# Meeting a Mixed Surface: Mutations in a Three-Helix Minibinder

How does a small protein grip a surface that changes character every few ångströms? This site offers acidic side chains beside a basic one, greasy patches of phenylalanine, leucine and alanine, and loops whose backbone can hydrogen-bond. A binder needs charge, bulk and polarity, each in the right place.

The target is the Methylated-DNA-[protein]-cysteine S-methyltransferase DNA binding domain-containing protein from the Terrabacteria group. Nobody has measured binding here: the structures and the effects of mutations all come from a prediction model.

Target sequence: MDSFFQRVFALVRQIPEGRVATYGQVARMIGEPRKARYVGFAVHQSPGVAGGVPCHRVVFKDGSLAPGFAFGGPEAQRTLLENEGVTFLPDGRVDMKACCWEA

Starting binder sequence: SPKPMTKAERGALHREMMKELIPIKKKSKSAEETLAKAKKVLDKYEKKLLKKYKKKDAKELMDGVRETLAYLMNISKLQ

Backbone model:
Amino acid sequence: MDSFFQRVFALVRQIPEGRVATYGQVARMIGEPRKARYVGFAVHQSPGVAGGVPCHRVVFKDGSLAPGFAFGGPEAQRTLLENEGVTFLPDGRVDMKACCWEA
Amino acid sequence: SPKPMTKAERGALHREMMKELIPIKKKSKSAEETLAKAKKVLDKYEKKLLKKYKKKDAKELMDGVRETLAYLMNISKLQ
């Protein structure tokens, strides 16, 4: 079992409904501040993981969404986030001032 | 004759269907009820889409929506 992936999944499960975290934020919080790209790989592989991983709550630093997000890309990710009360700027980015997780 | 589905159309249709499915998931008492009610909505959309769009595009969209619903149902237990 990949220890890094499991630490990413465990952290992402803690992101509250209605909040988002950045890939860099996740990396820093698991003690791997230089591995934001590898957090991206873990999140990309998380759909279908037993118990569920709310990978839609991980976004880029500027609030933009993943163009290759599973299940239908950024429109699916946006719909899931809006359902949880996440707000978006007019240009389609998450309102990070309002919605970024303060963990 | 059926036409290709654009990326913009796919995204808009995905959002439209999820806006109908999310209340069903929230109101239903069980996964079985959710899936039964969702099936009715999704069958309606699929019939319309197969008249307008190429079969491959319509099926890919419908599969993506079903997967998004399954994902949503799976993570709802984390709250």

In the starting model, binder helices 1 and 3 face the target. On helix 1, R15 forms salt bridges with target E75 and E82, while I22 rests against N83. On helix 3, Y71 hydrogen-bonds to H56 and to the backbone of V53, C55 and H56, and also touches F71 and L80. Each mutant below is compared with the best design so far.

## G11D/G64S/N74S

What happens when G11 on helix 1 becomes acidic, and G64 and N74 on helix 3 both become serine?

Prediction: the mutant is disfavored by the calculation, so the starting design stays. D11 now rests against target E75, an acidic neighbor that may not welcome it. S64 makes only slight contact with G72. S74 gains a backbone-to-backbone hydrogen bond with G52, but Y71 loses its contact with C55. The three effects cannot be separated.

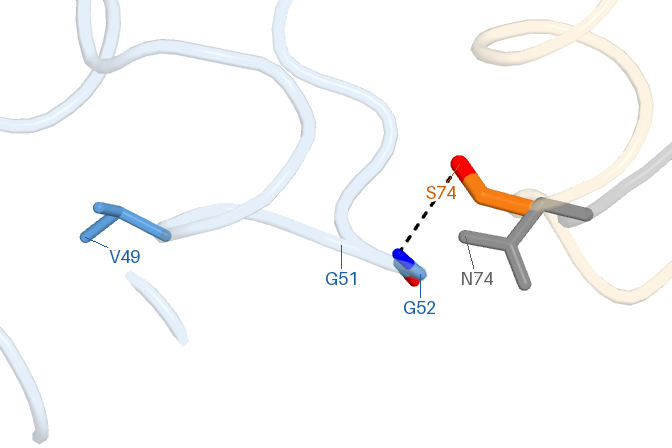
N74S, with the old side chain in gray, the new one in orange and target residues V49, G51 and G52 in blue. Throughout, dashed lines are the polar contacts of just the one model drawn; the text goes by what most predictions agree on, which may be fewer bonds.

## I22T/E67D/L78I

Can I22 on helix 1 become a smaller, polar threonine while E67 on helix 3 shortens to aspartate and L78 in the C-terminal loop changes to isoleucine?

Prediction: computed binding goes down by a large margin, and the mutant is dropped. Beforehand, I22 touches N83, E67 lies against F71 and L78 meets P54. The model cannot place the mutant reliably, so there are no new contacts to read. Losing greasy surface at I22 may contribute, but that is only an inference.

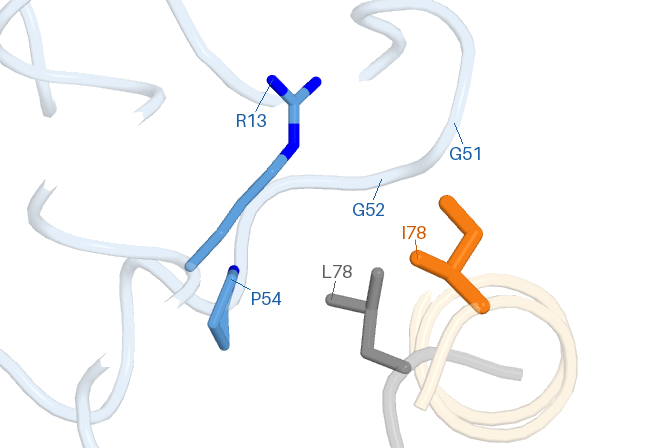
L78I laid onto the earlier design's pose, near target residues R13, G51, G52 and P54.

## H14V/E67Y/N74R

What if H14 on helix 1 becomes valine, while E67 and N74 on helix 3 become tyrosine and arginine?

Prediction: this mutant is favored, and all three mutations carry forward. V14 gives up a hydrogen bond to the backbone of F71 but touches E75 as well as A76. Y67 spreads over P47, A70 and F71, where E67 met only F71. R74 hydrogen-bonds to the backbone of P47. An aromatic ring probably suits this greasy patch better than a charged glutamate, though the trial does not isolate it.

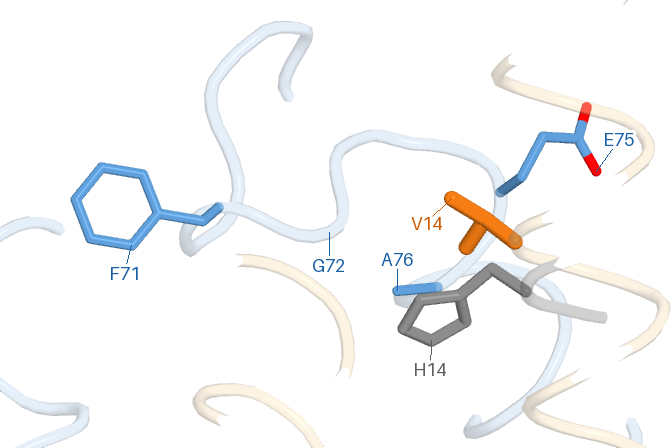
H14V beside target residues F71, G72, E75 and A76.

## I22Y/G64A/R74N

Is there room for tyrosine at I22 on helix 1, with G64 changed to alanine and R74 to asparagine on helix 3?

Prediction: the combination is expected to hurt badly, and the best design so far is unchanged. I22 touches T79, L80 and N83; Y22 keeps only N83. A64 changes little, while N74 loses the hydrogen bond to the backbone of P47. Nearby, K26 loses its bond to N83, and Y67 its contacts with P47 and A70. The shorter N74 may simply reach less far than arginine.

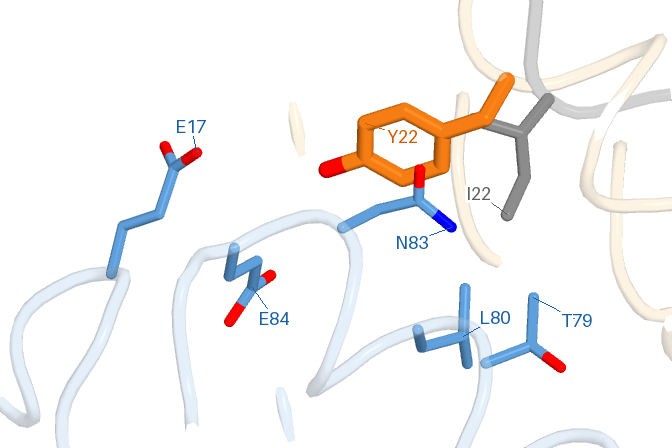
I22Y near target residues E17, T79, L80, N83 and E84.

## R15K/Y71F/K77D

Does R15 on helix 1 tolerate another basic residue, lysine, when Y71 on helix 3 loses its hydroxyl and K77 in the C-terminal loop turns acidic?

Prediction: strongly disfavored; nothing is kept. Before the change, R15 pairs with E75 and E82, Y71 combines hydrogen bonds with broad contact, and K77 has no steady partner. The mutant has no dependable modelled pose. Phenylalanine cannot make the hydrogen bonds of tyrosine's hydroxyl, which may matter here, but R15K and K77D are not ruled out as causes.

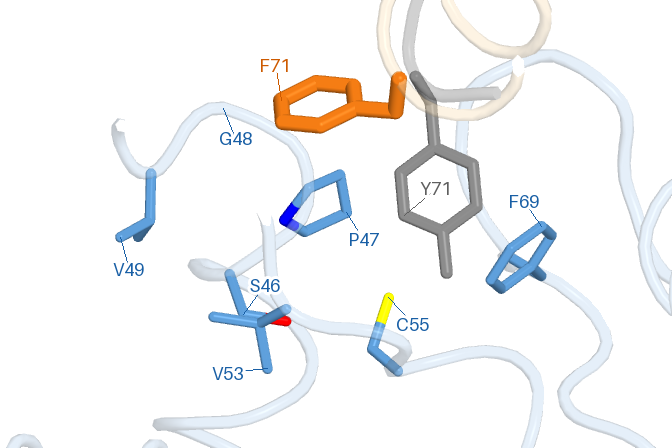
Y71F laid onto the earlier design's pose, near target residues S46, P47, G48, V49, V53, C55 and F69.

## R15D/Y67V/I75T

What if R15 on helix 1 switches from basic to acidic, while Y67 and I75 on helix 3 shrink to valine and threonine?

Prediction: computed binding falls far, and the mutant is set aside. R15 had salt bridges to E75 and E82, Y67 covered P47, A70 and F71, and I75 touched G52. No trustworthy placement of the mutant emerges. Aspartate would probably repel the two glutamates, but the smaller side chains could also contribute.

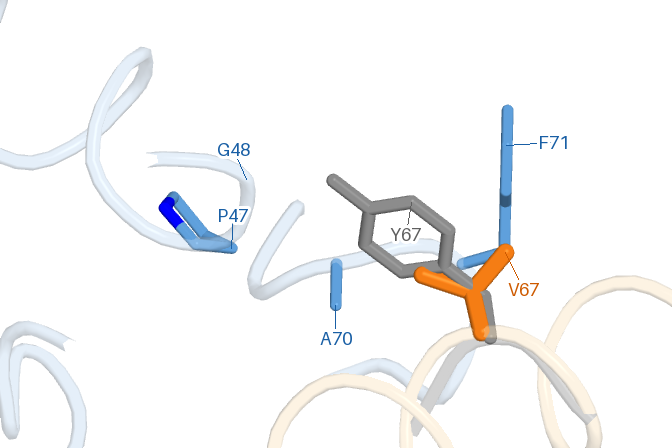
Y67V laid onto the earlier design's pose, near target residues P47, G48, A70 and F71.

## K19N/G64S

Can two polar changes, K19N on helix 1 and G64S on helix 3, improve the fit?

Prediction: yes, the pair is expected to help, and both mutations join the best design so far. K19 only grazed T79, whereas N19 hydrogen-bonds to N83. S64 hydrogen-bonds to the backbone of F71 and rests against that residue. K26 shifts its bond from the N83 side chain to the N83 backbone, and Y67 loses A70. Small polar groups probably suit these spots, though the pair was tested together.

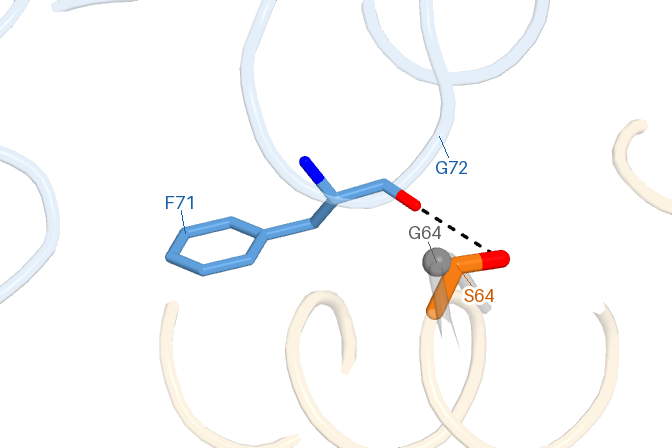
G64S beside target residues F71 and G72.

## Y67M/R74S

On helix 3, can flexible methionine stand in for Y67 while serine replaces R74?

Prediction: the calculation disfavors this mutant, and neither mutation is retained. M67 has only marginal contact with F71, which Y67 covered well. S74 loses both the hydrogen bond to the backbone of P47 and firm contact with G52. T68 gains a bond to the backbone of G72, while Y71 gives up C55. Serine is probably too short to replace arginine's reach.

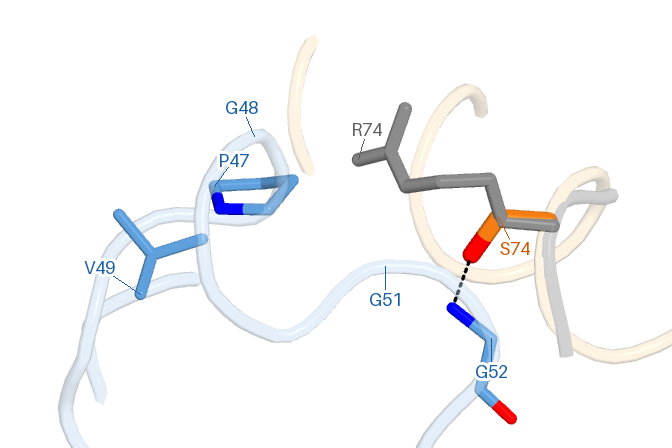
R74S near target residues P47, G48, V49, G51 and G52.

## I22W/I75E/Q79F

What follows from a large tryptophan at I22 on helix 1, a charged glutamate at I75 on helix 3 and phenylalanine at Q79 in the C-terminal loop?

Prediction: a steep drop in computed binding, with no change to the best design so far. I22 had touched T79, L80 and N83, and I75 had touched G52 and V53; Q79 had no steady contact. The mutant's pose is too uncertain to interpret. Placing a charge where I75 meets V53 may be costly, but the trial cannot single it out.

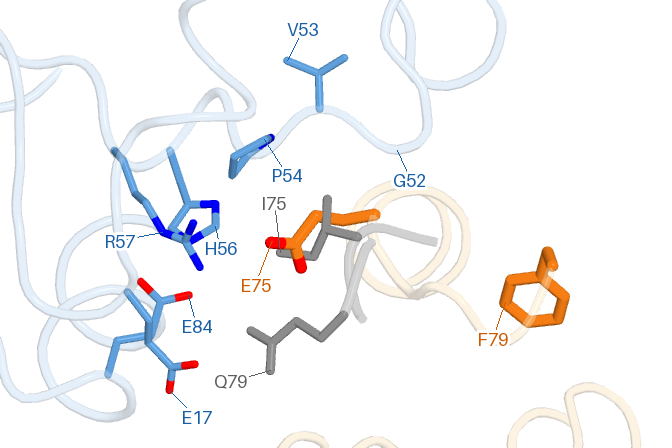
I75E and Q79F near target residues E17, G52, V53, P54, H56, R57 and E84.

## R10W/Y67F/R74L

Could more greasy surface help, with R10W on helix 1 and Y67F and R74L on helix 3?

Prediction: it is expected to hurt a great deal, and the mutant is rejected. W10 only brushes G72. F67 actually touches more, meeting S46, P47 and F71. L74 contacts P47 but loses the hydrogen bond to its backbone. Elsewhere, Y71 loses C55 and L78 loses P54. Leucine cannot replace arginine's polar contact, a possible part of the cost.

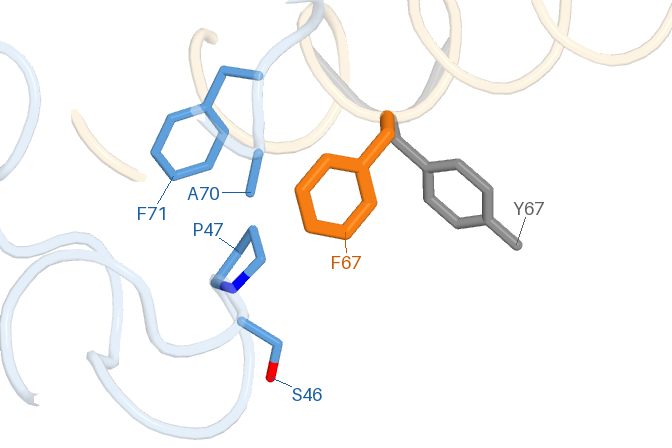
Y67F near target residues S46, P47, A70 and F71.

## R15G/K26G

What remains if two basic side chains on helix 1, R15 and K26, are cut back to glycine?

Prediction: very unfavorable, so both basic residues stay. R15's salt bridge with E75 disappears, leaving G15 slight contact with T79. K26's hydrogen bond to the backbone of N83 is gone too. A few new contacts appear on helix 3, including Y67 with F69, yet they do not rescue the score. Lost charge pairing is a likely contributor; glycine may also loosen the helix.

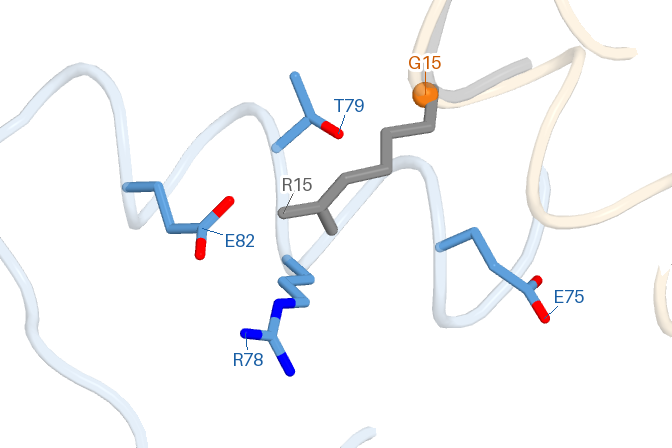
R15G near target residues E75, R78, T79 and E82.

## V14Y/Y71S

Can V14 on helix 1 grow into tyrosine while Y71 on helix 3 shrinks to serine?

Prediction: the calculation strongly disfavors the swap, and it goes no further. V14 sat against A76. Y71 touched P47, C55, H56, F71 and L80, besides its hydrogen bonds. The model offers no pose firm enough to show what replaces them. Serine is polar but far smaller, so it probably cannot fill tyrosine's place; V14Y may add its own problem.

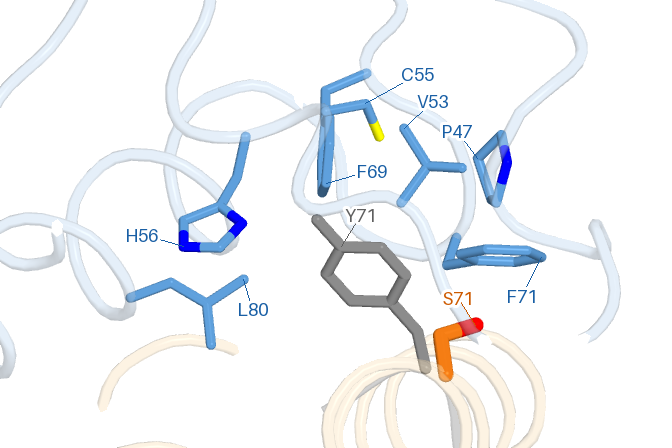
Y71S laid onto the earlier design's pose, near target residues P47, V53, C55, H56, F69, F71 and L80.

## R15W/Y71G/I75T

How does the interface respond to R15W on helix 1 together with Y71G and I75T on helix 3?

Prediction: computed binding goes down sharply, and the earlier residues are kept. The mutations replace the partner of E75, the broad tyrosine contact and an isoleucine touching G52 and V53. The resulting pose is unreliable. Tryptophan has no positive charge to offer E75, and glycine has no side chain to offer the Y71 site; either could plausibly contribute.

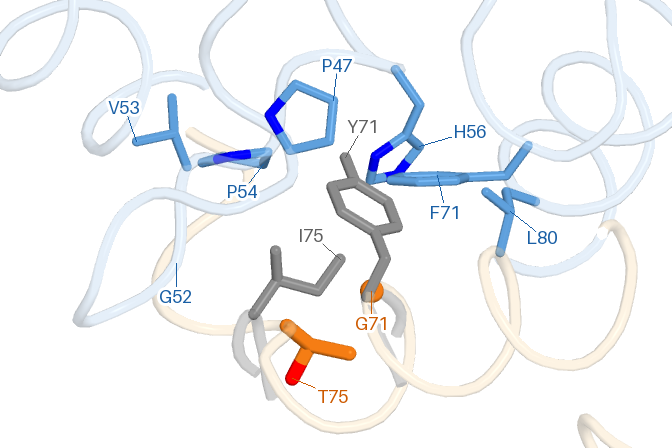
Y71G and I75T laid onto the earlier design's pose, near target residues P47, G52, V53, P54, H56, F71 and L80.

## R10H/G11D/M18V

Do three helix 1 changes, R10H, G11D and M18V, work together?

Prediction: the mutant is favored, and all three mutations carry forward. H10 loses R10's faint contact with F71 and G72. D11 touches E75 despite their like charges. V18 meets A76 as well as T79, where M18 met only T79. On helix 3, S64 and Y67 both gain G72. The compact, greasy valine probably suits A76, but the contacts do not explain why D11 is tolerated.

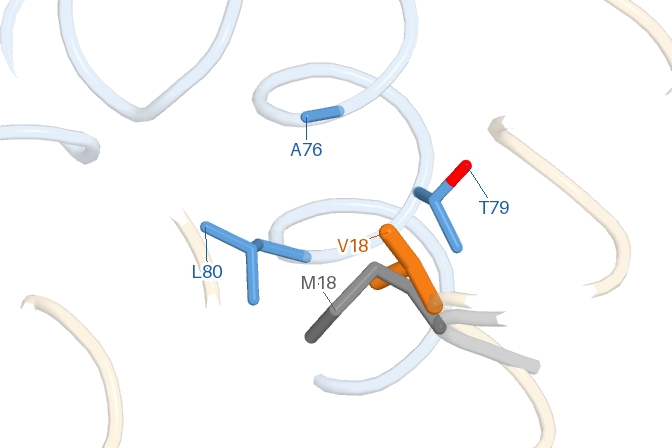
M18V near target residues A76, T79 and L80.

## I22W/Y71H/I75Q

Can tryptophan at I22 on helix 1 coexist with histidine at Y71 and glutamine at I75 on helix 3?

Prediction: computed binding is about level, so the best design so far stays. W22 keeps N83 but loses L80. H71 retains the hydrogen bond to H56 and contact with H56 and F71, but drops its backbone bonds. Q75 gains a hydrogen bond to the backbone of V53. That polar gain may offset some losses, though the trial cannot show the balance.

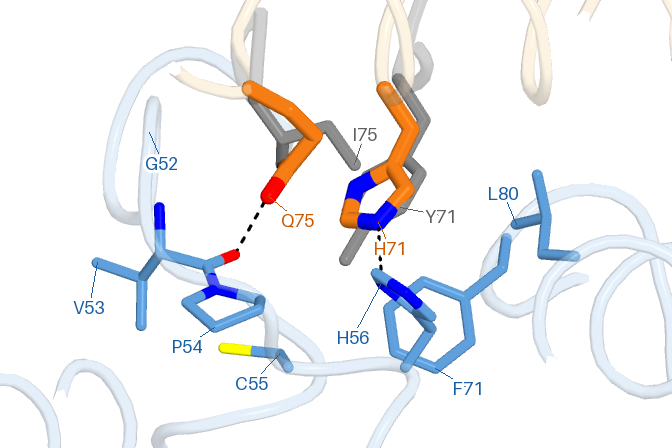
Y71H and I75Q near target residues G52, V53, P54, C55, H56, F71 and L80.

## R15I/I22Y/Y71F

What if helix 1 carries R15I and I22Y while Y71 on helix 3 becomes phenylalanine?

Prediction: a large loss, and none of the mutations is adopted. The binder settles in a different pose, so contacts cannot be compared one for one. I15 touches E75 and A76 without a salt bridge. Y22 gains a hydrogen bond to E84. F71 meets only G52, with none of tyrosine's hydrogen bonds. Losing those polar anchors may help explain the shift.

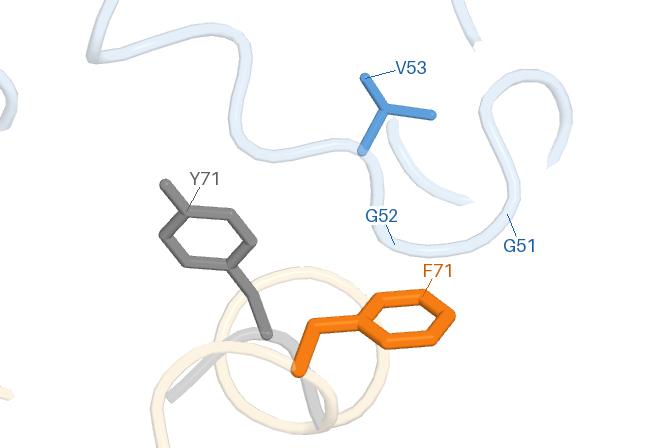
Y71F, with the old binder laid onto the new pose, near target residues G51, G52 and V53.

## Y71W/I75Y

Would larger aromatic side chains at Y71 and I75, both on helix 3, strengthen the contact?

Prediction: no; the pair is disfavored, and the best design so far is unchanged. W71 still touches H56, F71 and L80 but loses every hydrogen bond Y71 made. Y75 contacts G52, V53, P54 and H56, and hydrogen-bonds to R57. More contact does not mean a better prediction here, perhaps because the polar bonds at position 71 matter.

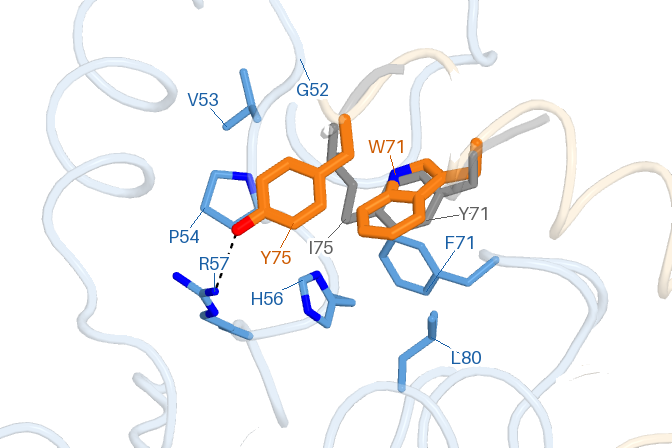
Y71W and I75Y near target residues G52, V53, P54, H56, R57, F71 and L80.

## D11Y/N19Q/R74H

Can D11Y and N19Q on helix 1 combine with R74H on helix 3?

Prediction: the mutant is expected to do far worse, and all three positions keep their residues. Y11 touches E75 and R78 and hydrogen-bonds to R78. Q19 loses N19's bond to N83. H74 adds G48 and keeps its backbone bond with G52, but loses the side-chain bond to the backbone of P47. The contacts are mixed and do not explain so large a drop.

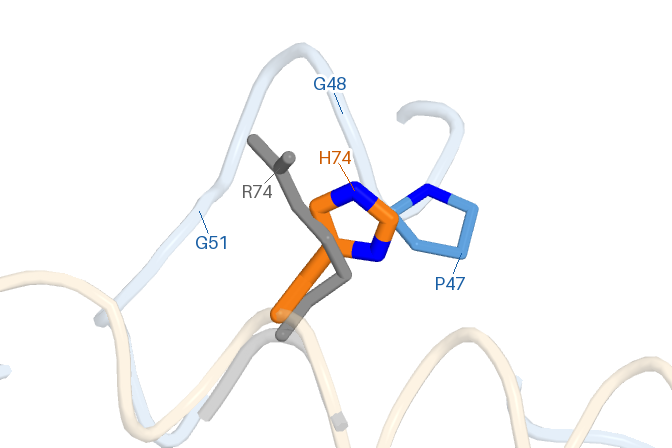
R74H near target residues P47, G48 and G51.

## I22L/Y67D/Y71S

What if I22 on helix 1 becomes leucine while helix 3 loses both tyrosines, through Y67D and Y71S?

Prediction: strongly disfavored, with nothing carried forward. L22 keeps contact with L80 and N83, so the visible damage lies elsewhere. D67 retains F71 but loses P47 and G72. S71 barely reaches F71 and makes none of Y71's hydrogen bonds. Losing two aromatic rings from a greasy surface is a plausible cause, though their shares are unknown.

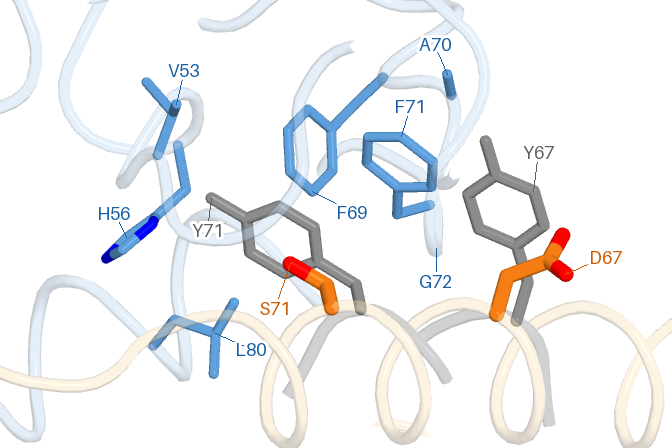
Y71S and Y67D near target residues V53, H56, F69, A70, F71, G72 and L80.

## The best design overall

The best design is the R10H/G11D/M18V mutant, which also carries H14V, E67Y, N74R, K19N and G64S. Its computed binding is far better than that of the starting design.

Final binder sequence: SPKPMTKAEHDALVREMVNELIPIKKKSKSAEETLAKAKKVLDKYEKKLLKKYKKKDAKELMDSVRYTLAYLMRISKLQ

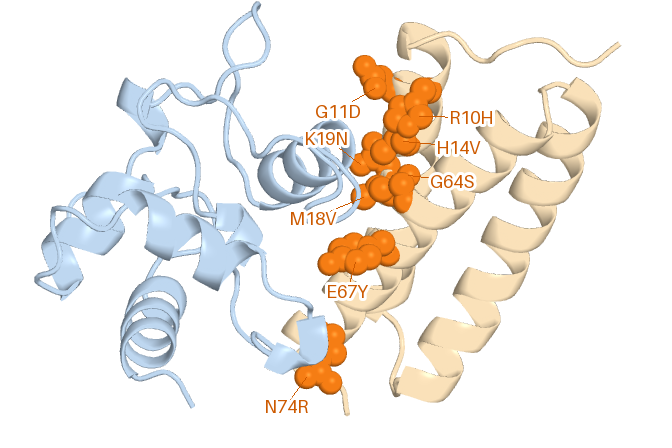
The whole final complex, with the target in pale blue, the binder in pale orange and the side chains that differ from the start as orange spheres.

## What this target wants from a binder

The predictions favor a tyrosine at position 71: an aromatic ring against F71 and L80 that also hydrogen-bonds to H56 and nearby backbone. Its replacements do worse, except histidine, which comes out level alongside I22W and I75Q. At position 67 they favor another tyrosine, over P47, F71 and G72. Phenylalanine makes good contact there too, but its mutant does poorly.

Arginine is favored at position 15, facing E75 and E82. Every mutant that replaces it, even with lysine, falls far, though always with other mutations present. Arginine is also favored at 74, where it reaches the backbone of P47; asparagine, serine, leucine and histidine all appear in disfavored mutants.

Along helix 1, small greasy residues at 14 and 18 suit A76, and asparagine at 19 suits N83. Position 22 favors a greasy side chain, but its best size is unsettled. S64 and D11 each appear in both a favored and a disfavored mutant, so their value seems to depend on context.

The predictions advise against giving up Y71's hydrogen bonds, R15's positive charge or R74's reach, and against counting contacts alone. Because most mutations were tested in groups, these are leads for single-mutation tests, not settled rules.